Side-chain replacements in a nanobody against CcmA

The target is the cell shape determination protein CcmA from Sphingomonas.

Target sequence: MENIAGIINESVVVDHDTDLGGIVNGNVTVNPGCLLRLGGIVGGDVILQPGARLHMTGILNGRVVHV

Starting nanobody, numbered sequentially along the chain: QVQLQESGGGLVAAGGSLRLSCAASGNTDRILAVGWYRQAPGKERELVASITSDGETAYADSVKGRFTISRDNAKNTVYLAMASLKPEDTAVYYCAAWVLIDYVDEDGLRRNDLYWGQGTQVTVSS

A model of the two together, with the target as the first chain:
Amino acid sequence: MENIAGIINESVVVDHDTDLGGIVNGNVTVNPGCLLRLGGIVGGDVILQPGARLHMTGILNGRVVHV
Amino acid sequence: QVQLQESGGGLVAAGGSLRLSCAASGNTDRILAVGWYRQAPGKERELVASITSDGETAYADSVKGRFTISRDNAKNTVYLAMASLKPEDTAVYYCAAWVLIDYVDEDGLRRNDLYWGQGTQVTVSS
């Protein structure tokens, strides 16, 4: 499980199970089969690739996009 | 509804300090987090600091160690203390608040709105 705790002012790709306690001011793409635990803030969209999962307790400004 | 008013901007010499204030009014009980964004001419707006309603803070690497975000709940005011200012910190600084709304979307997510202040200019002279 990776951990993101700061502010990233660009879009990111999650390629391992990840705990996002910080902020992504951009989109978050979750690679196939990965879990995103979003306790922080995403300023753009969360893009879920096949088999990706989102556990959301934080703030999402954009939409969840299923691809 | 939430209104945000920034203050404290101005002209300061490099190496100097400023403290910005963001006073919130309206439905402030529903504020989930407050952040400070900045936008320099010709650049995209970037988030530099944030504080959640339960007091957790986060910073962009470009300001970490120099900027401090804090909150005074009695005054519904969030502060950004800026120290060791550099010319590249020159920007319009915007306070923004993530505010919970009574709506759950089709994916089961509680939704929020983002409210903006009018901005305050910070100019750091070399």

All structures and outcomes here are computed predictions, and none was measured in an experiment.

The first variant changed Thr52 to Arg in the nanobody's CDR2, and predicted binding was improved. Thr52 had no consistent contact with the target, whereas the arginine hydrogen bonded to the backbone of target Gly39. Its length probably let it reach a carbonyl too distant for threonine. This variant became the parent, the best design so far and the one on which further replacements were made.

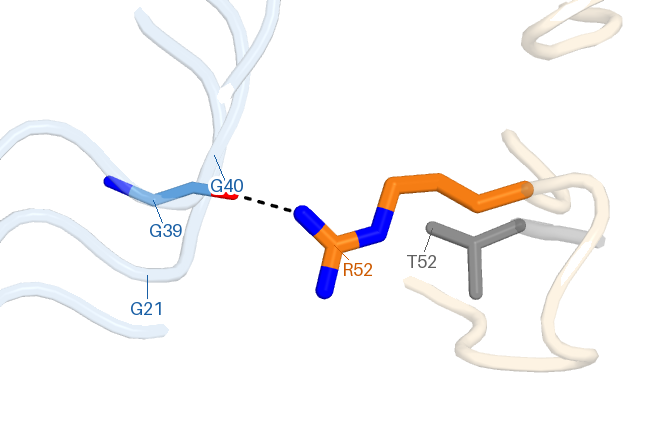
Thr52 to Arg, with the old side chain in gray, the new one in orange and target Gly21, Gly39 and Gly40 in blue. In every panel, a dashed line is a polar contact in that particular model; some don't hold up in repeat predictions, and the text doesn't count them.

With Leu32 to Ile in CDR1, the modelled interface deteriorated. Both side chains rested against target Ile59, so the contacts do not explain the loss. Isoleucine branches closer to the backbone, which may have suited this loop less well. Leu32 was kept.

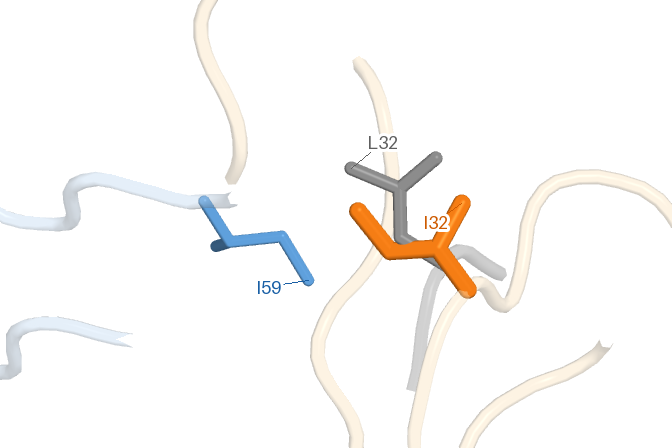
Leu32 to Ile, shown with target Ile59.

Changing Arg52 to Leu reduced predicted binding. The hydrogen bond to the backbone of target Gly39 disappeared, and leucine only grazed target Ile41. Taken with the threonine result, this suggests that the position needs both reach and a hydrogen bond donor. The parent retained Arg52.

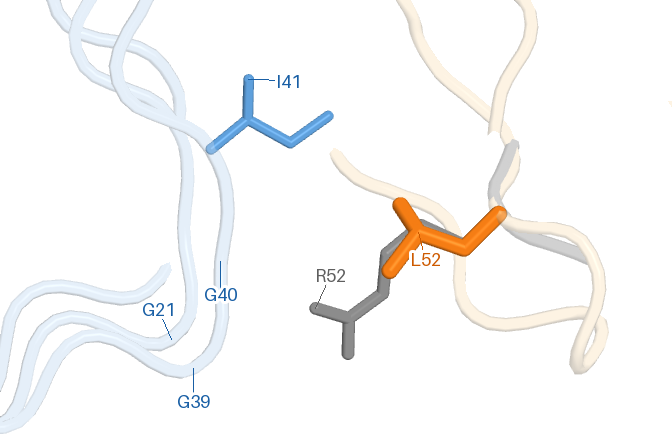
Arg52 to Leu, shown with target Gly21, Gly39, Gly40 and Ile41.

In CDR3, Arg111 to Tyr made the modelled interface deteriorate. The arginine had hydrogen bonded to the backbone of target Asn61 and Gly62, while tyrosine merely brushed Gly62. A hydrogen bond from binder Asp107 to target His66 was lost as well. A rigid ring presumably could not meet those backbone groups as the flexible arginine had, and the replacement was dropped.

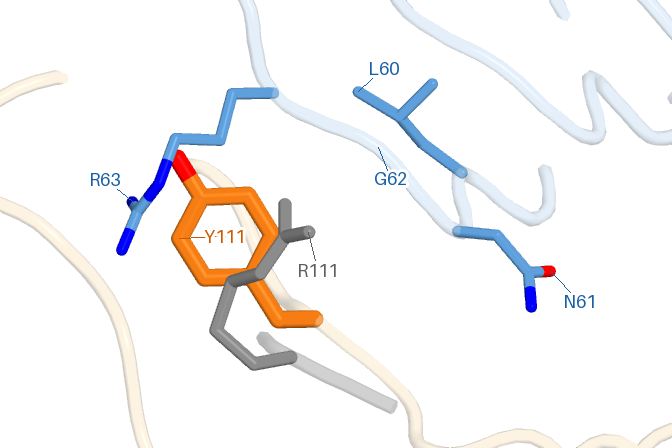
Arg111 to Tyr, beside the target stretch from Leu60 to Arg63.

Leu114 to Pro, also in CDR3, reduced predicted binding sharply. Leucine had only a glancing contact with target Asn61, but with proline the nanobody could not be placed reliably on the target, leaving no new contacts to compare. Proline lacks a backbone NH and restricts the chain's geometry, so it may have disturbed the shape of the loop. Leu114 stayed.

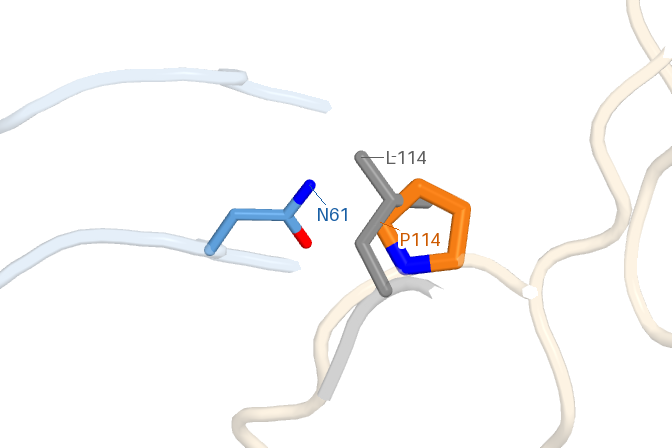
Leu114 to Pro, shown with target Asn61.

Predicted binding was essentially unchanged by Asn112 to Ala. The asparagine had hydrogen bonded to the backbone of target Leu60. Alanine used its own backbone to bond to that backbone and to target Asn61, and binder Arg110 gained a main-chain hydrogen bond with Leu60 too. Against this, binder Trp98 lost its packing on target Ile59, and binder Arg111 its bond to Asn61. Gains and losses apparently cancelled, and the parent kept Asn112.

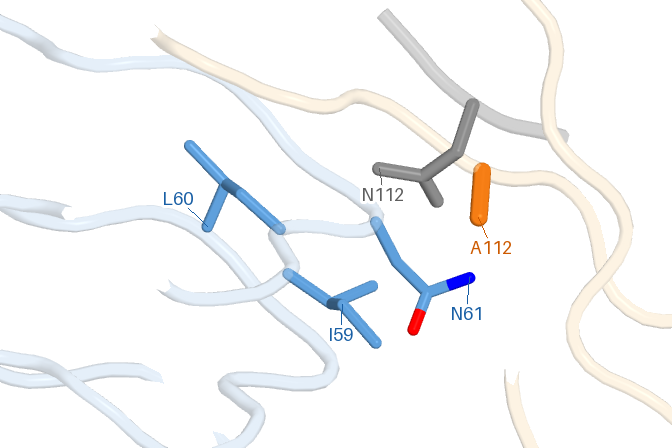
Asn112 to Ala, beside target Ile59, Leu60 and Asn61.

The next variant, Ala33 to Gly in CDR1, left the modelled interface about as good as before. Alanine had lightly touched target Ile41 and Ile59, and glycine made no lasting contact. Meanwhile binder Arg52 settled against target Ile41 and binder Ala58 against target Gly6, perhaps making up for what little the methyl group had offered. The replacement was not carried forward.

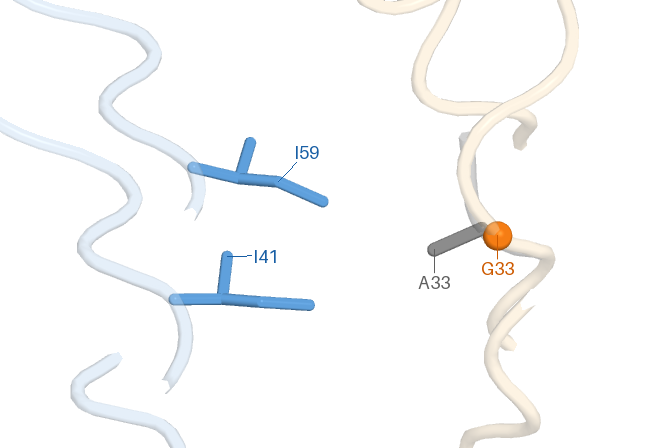
Ala33 to Gly, shown with target Ile41 and Ile59.

Gly108 to Asn, Arg110 to Lys and Asn112 to Ser were then made together, and the modelled interface improved. Neither Gly108 nor Arg110 had engaged the target consistently. Now Asn108 skimmed target Met56, Thr57 and Gly58, and Lys110 paired its backbone with those of target Gly58 and Leu60. Where Asn112 had bonded to the Leu60 backbone, Ser112 used its main chain to bond both there and to target Asn61. Binder Leu109 gained packing against target Gly58 and Ile59, while hydrogen bonds were lost from binder Asp107 to target His66 and from binder Arg111 to target Asn61 and Gly62.

The loop seems to have traded side-chain bonds for backbone pairing, although no single replacement can be credited with the gain. All three went into the new parent.

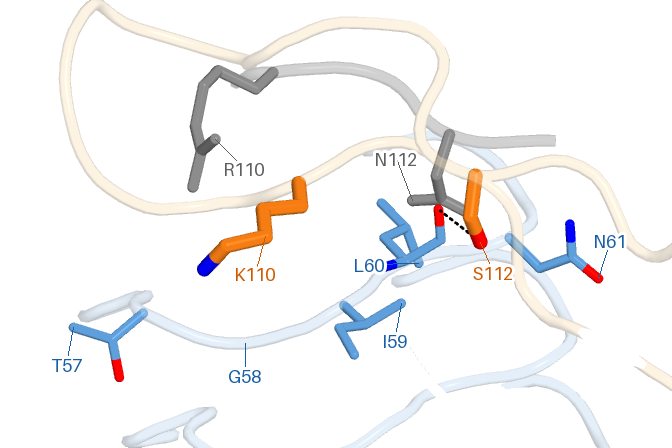
Asn112 to Ser and Arg110 to Lys, along the target stretch from Thr57 to Asn61.

On this parent, Lys110 to His reduced predicted binding. Histidine preserved the backbone pairing with target Gly58 and Leu60 and added packing against target Ile59, but binder Leu109 lost its hold on Gly58 and Ile59. The ring may have displaced a neighbour better suited to that nonpolar surface. Lys110 was retained.

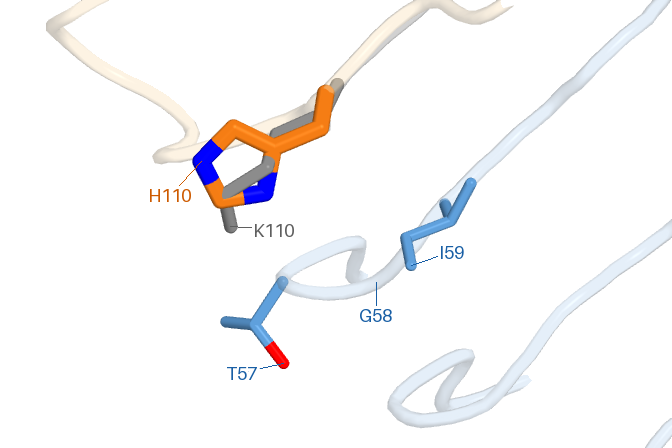
Lys110 to His, beside target Thr57, Gly58 and Ile59.

The modelled interface deteriorated with Asn108 to Gly, which restored the starting residue. The light contacts with target Met56, Thr57 and Gly58 vanished, and binder Leu109 came away from target Gly58, Ile59 and Leu60. Binder Arg111 returned to bonding with the backbone of target Leu60, Asn61 and Gly62. This reversion isolated a contribution from Asn108, which was kept. Since it had touched the target so lightly, its value may have lain in making the loop less flexible than glycine did.

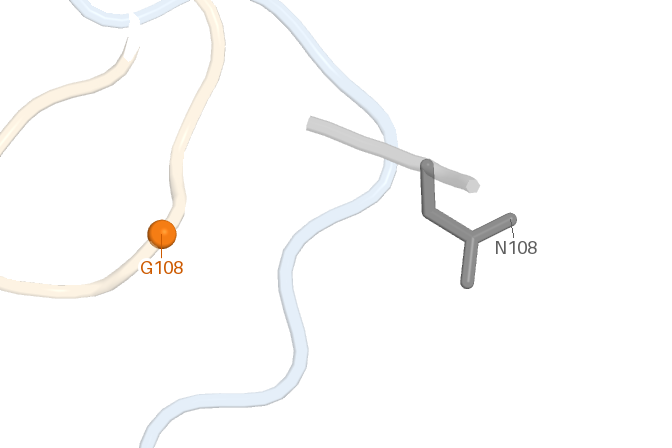
Asn108 to Gly, with the old binder laid onto the new pose and no target residue near enough to draw.

Another variant combined Ala58 to Gly in CDR2 with Arg111 to Leu and Leu114 to Ile in CDR3, and predicted binding was reduced. Binder Ala58 had packed against target Ile7, which the glycine hardly reached. Leu111, like the arginine before it, made only faint contact around target Leu60 and Gly62, and Ile114 grazed target Asn61 just as leucine had. Weaker packing on Ile7 is a plausible cause, but the three effects cannot be separated. None was adopted.

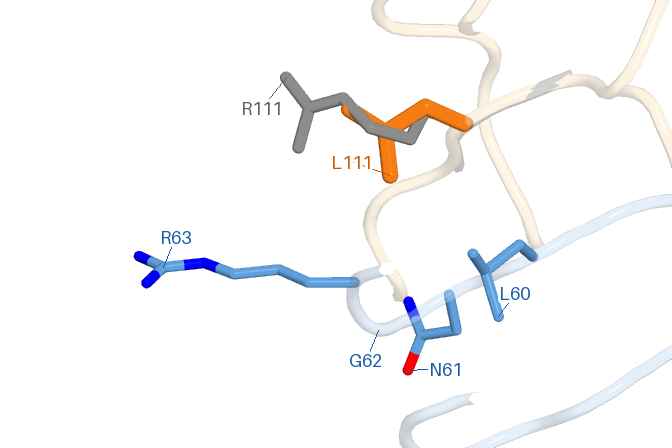
Arg111 to Leu, shown with target Leu60, Asn61, Gly62 and Arg63.

With Arg111 to Asn, the modelled interface improved greatly. The parent's arginine had only brushed target Leu60 and Gly62. Asparagine hydrogen bonded to the backbone of target Gly58 and Leu60, and its own backbone paired with Leu60 as well. The neighbouring residues shifted: binder Asn108 now lay against target Arg63 and paired with the backbone of target Val64, while binder Leu109 left target Gly58, Ile59 and Leu60 for Val64.

A short amide can both donate and accept hydrogen bonds close to its own main chain, which probably let CDR3 lie snugly along the target backbone in a new register. This variant became the parent.

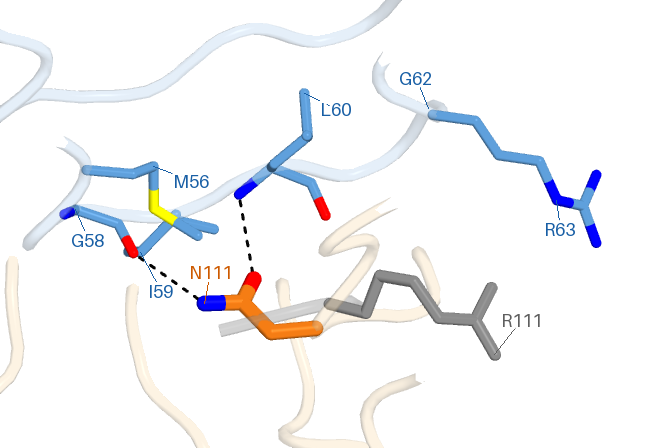
Arg111 to Asn, among target Met56, Gly58, Ile59, Leu60, Gly62 and Arg63.

Asn111 to Phe brought a large reduction in predicted binding. Phenylalanine leaned on target Leu60 but made none of the asparagine's hydrogen bonds. Binder Lys110 went back to pairing with target Gly58 and Leu60, binder Asn108 let go of target Arg63 and Val64, and binder Trp98 lost its packing on target Ile59. As with tyrosine earlier, an aromatic ring seemed a poor substitute for a side chain that bonds to the target backbone. Asn111 stayed.

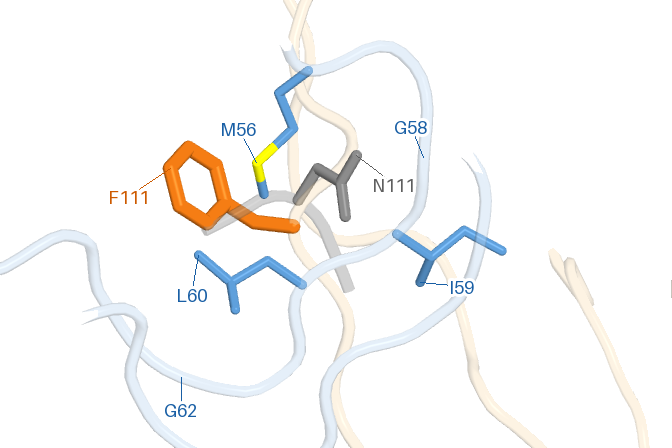
Asn111 to Phe, among target Met56, Gly58, Ile59, Leu60 and Gly62.

Back in CDR2, Tyr59 to Lys made no real difference to predicted binding. Tyrosine had formed a main-chain hydrogen bond with target Ile7, whereas lysine kept only a marginal contact there. That bond was apparently dispensable in this parent, though the contacts do not show why. Tyr59 remained.

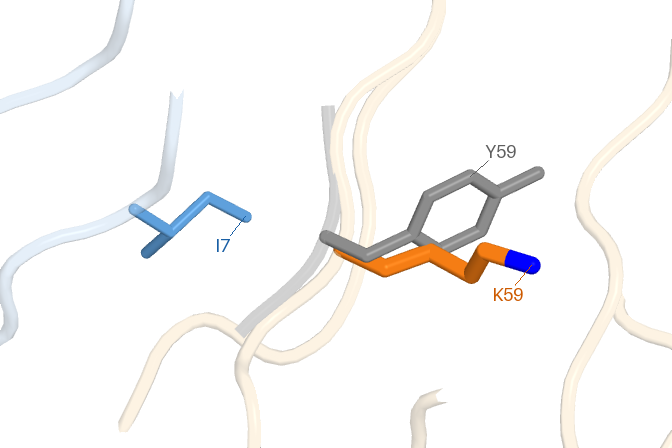
Tyr59 to Lys, shown with target Ile7.

After Asn108 to Tyr, the modelled interface held steady. Tyrosine packed against target Arg63 and paired with the backbone of target Val64, just as asparagine had. A main-chain bond is available to many residues, which may be why such different side chains served equally, although glycine had fared worse in an earlier parent. The replacement was not taken up.

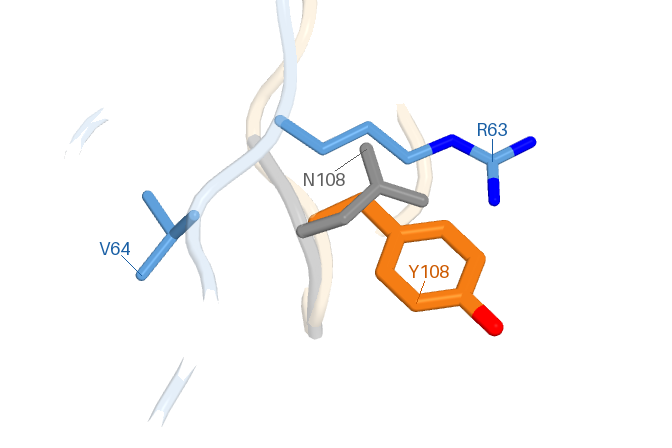
Asn108 to Tyr, beside target Arg63 and Val64.

Leu32 to Glu left predicted binding about the same. Glutamate lay against target Ile59 as leucine had, presumably through the nonpolar stem of its side chain. Neither residue branches at the first side-chain carbon, as the less favorable isoleucine does, so shape may matter more here than hydrophobicity. The parent kept Leu32.

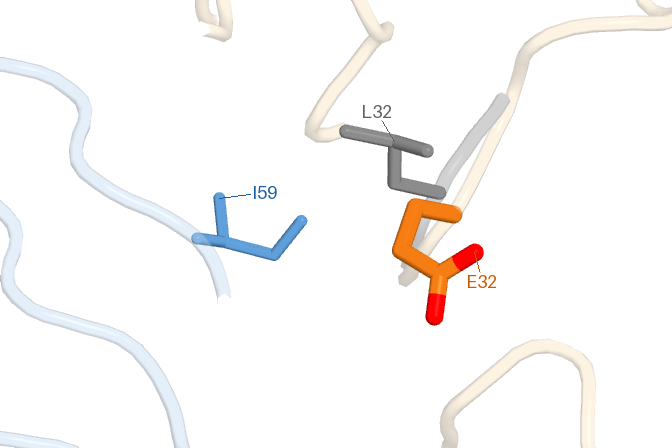
Leu32 to Glu, shown with target Ile59.

Changing Ser112 to Lys made the modelled interface deteriorate severely. Serine had paired its backbone with target Leu60 and made further hydrogen bonds to the Leu60 backbone and to target Asn61. Lysine exchanged all of these for packing against target Ile59. Binder Trp98 and Lys110 also lost their packing on Asn61, and binder Asn108 its backbone bond with target Val64. Asparagine, alanine and serine had all been accommodated here, so lysine was probably too long for the loop to stay close to the target. Ser112 was retained.

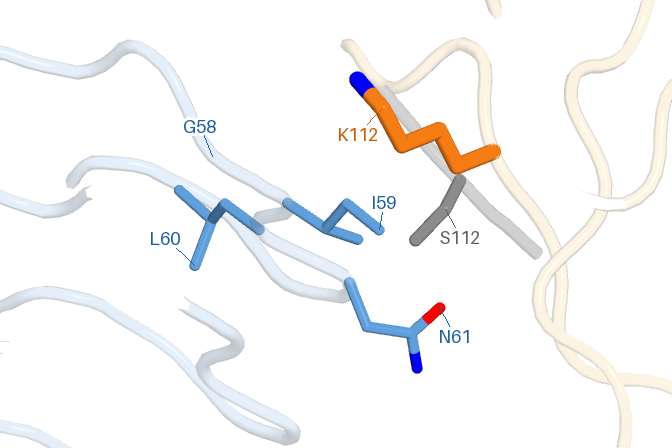
Ser112 to Lys, along the target stretch from Gly58 to Asn61.

The best design overall was the variant that introduced Arg111 to Asn, which also carried Thr52 to Arg, Gly108 to Asn, Arg110 to Lys and Asn112 to Ser. Its predicted binding was greatly improved over that of the starting nanobody, and its interface was modelled with confidence.

Final sequence: QVQLQESGGGLVAAGGSLRLSCAASGNTDRILAVGWYRQAPGKERELVASIRSDGETAYADSVKGRFTISRDNAKNTVYLAMASLKPEDTAVYYCAAWVLIDYVDEDNLKNSDLYWGQGTQVTVSS

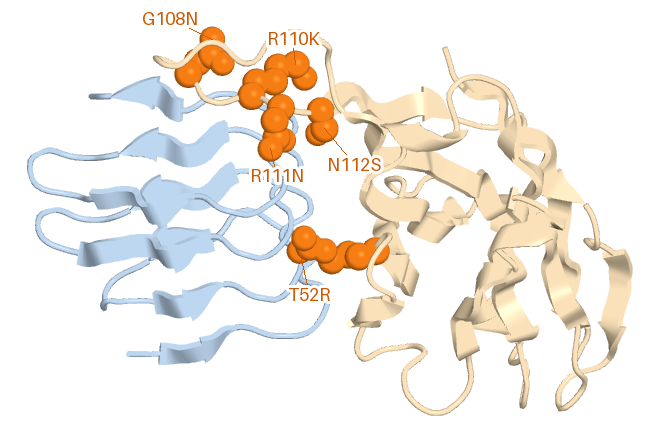
The whole final complex, with the target in pale blue, the binder in pale orange and side chains that differ from the start as orange spheres.

Against this target, the predictions favor a CDR3 that hydrogen bonds along the backbone from target Gly58 to Val64, especially at Leu60 and Asn61. Binder positions 111 and 112 carry much of that bonding and did best with short polar side chains, asparagine and serine. Position 108 accepted asparagine or tyrosine, and position 110 preferred lysine to histidine. In CDR2, the predictions favor a long donor such as Arg52 that reaches the backbone of target Gly39.

Nonpolar packing surrounds these bonds: binder Trp98 on target Ile41 and Ile59, binder Leu32 on Ile59, binder Leu47 on target Ile7 and Ile23, and binder Ala58 on Ile7. Of these, only Leu32 was replaced alone, so the importance of the others is inferred from the modelled structure. The predictions argue against aromatic rings at binder position 111, a long side chain such as lysine at 112, proline at 114, glycine at 108, leucine at 52 and isoleucine at 32.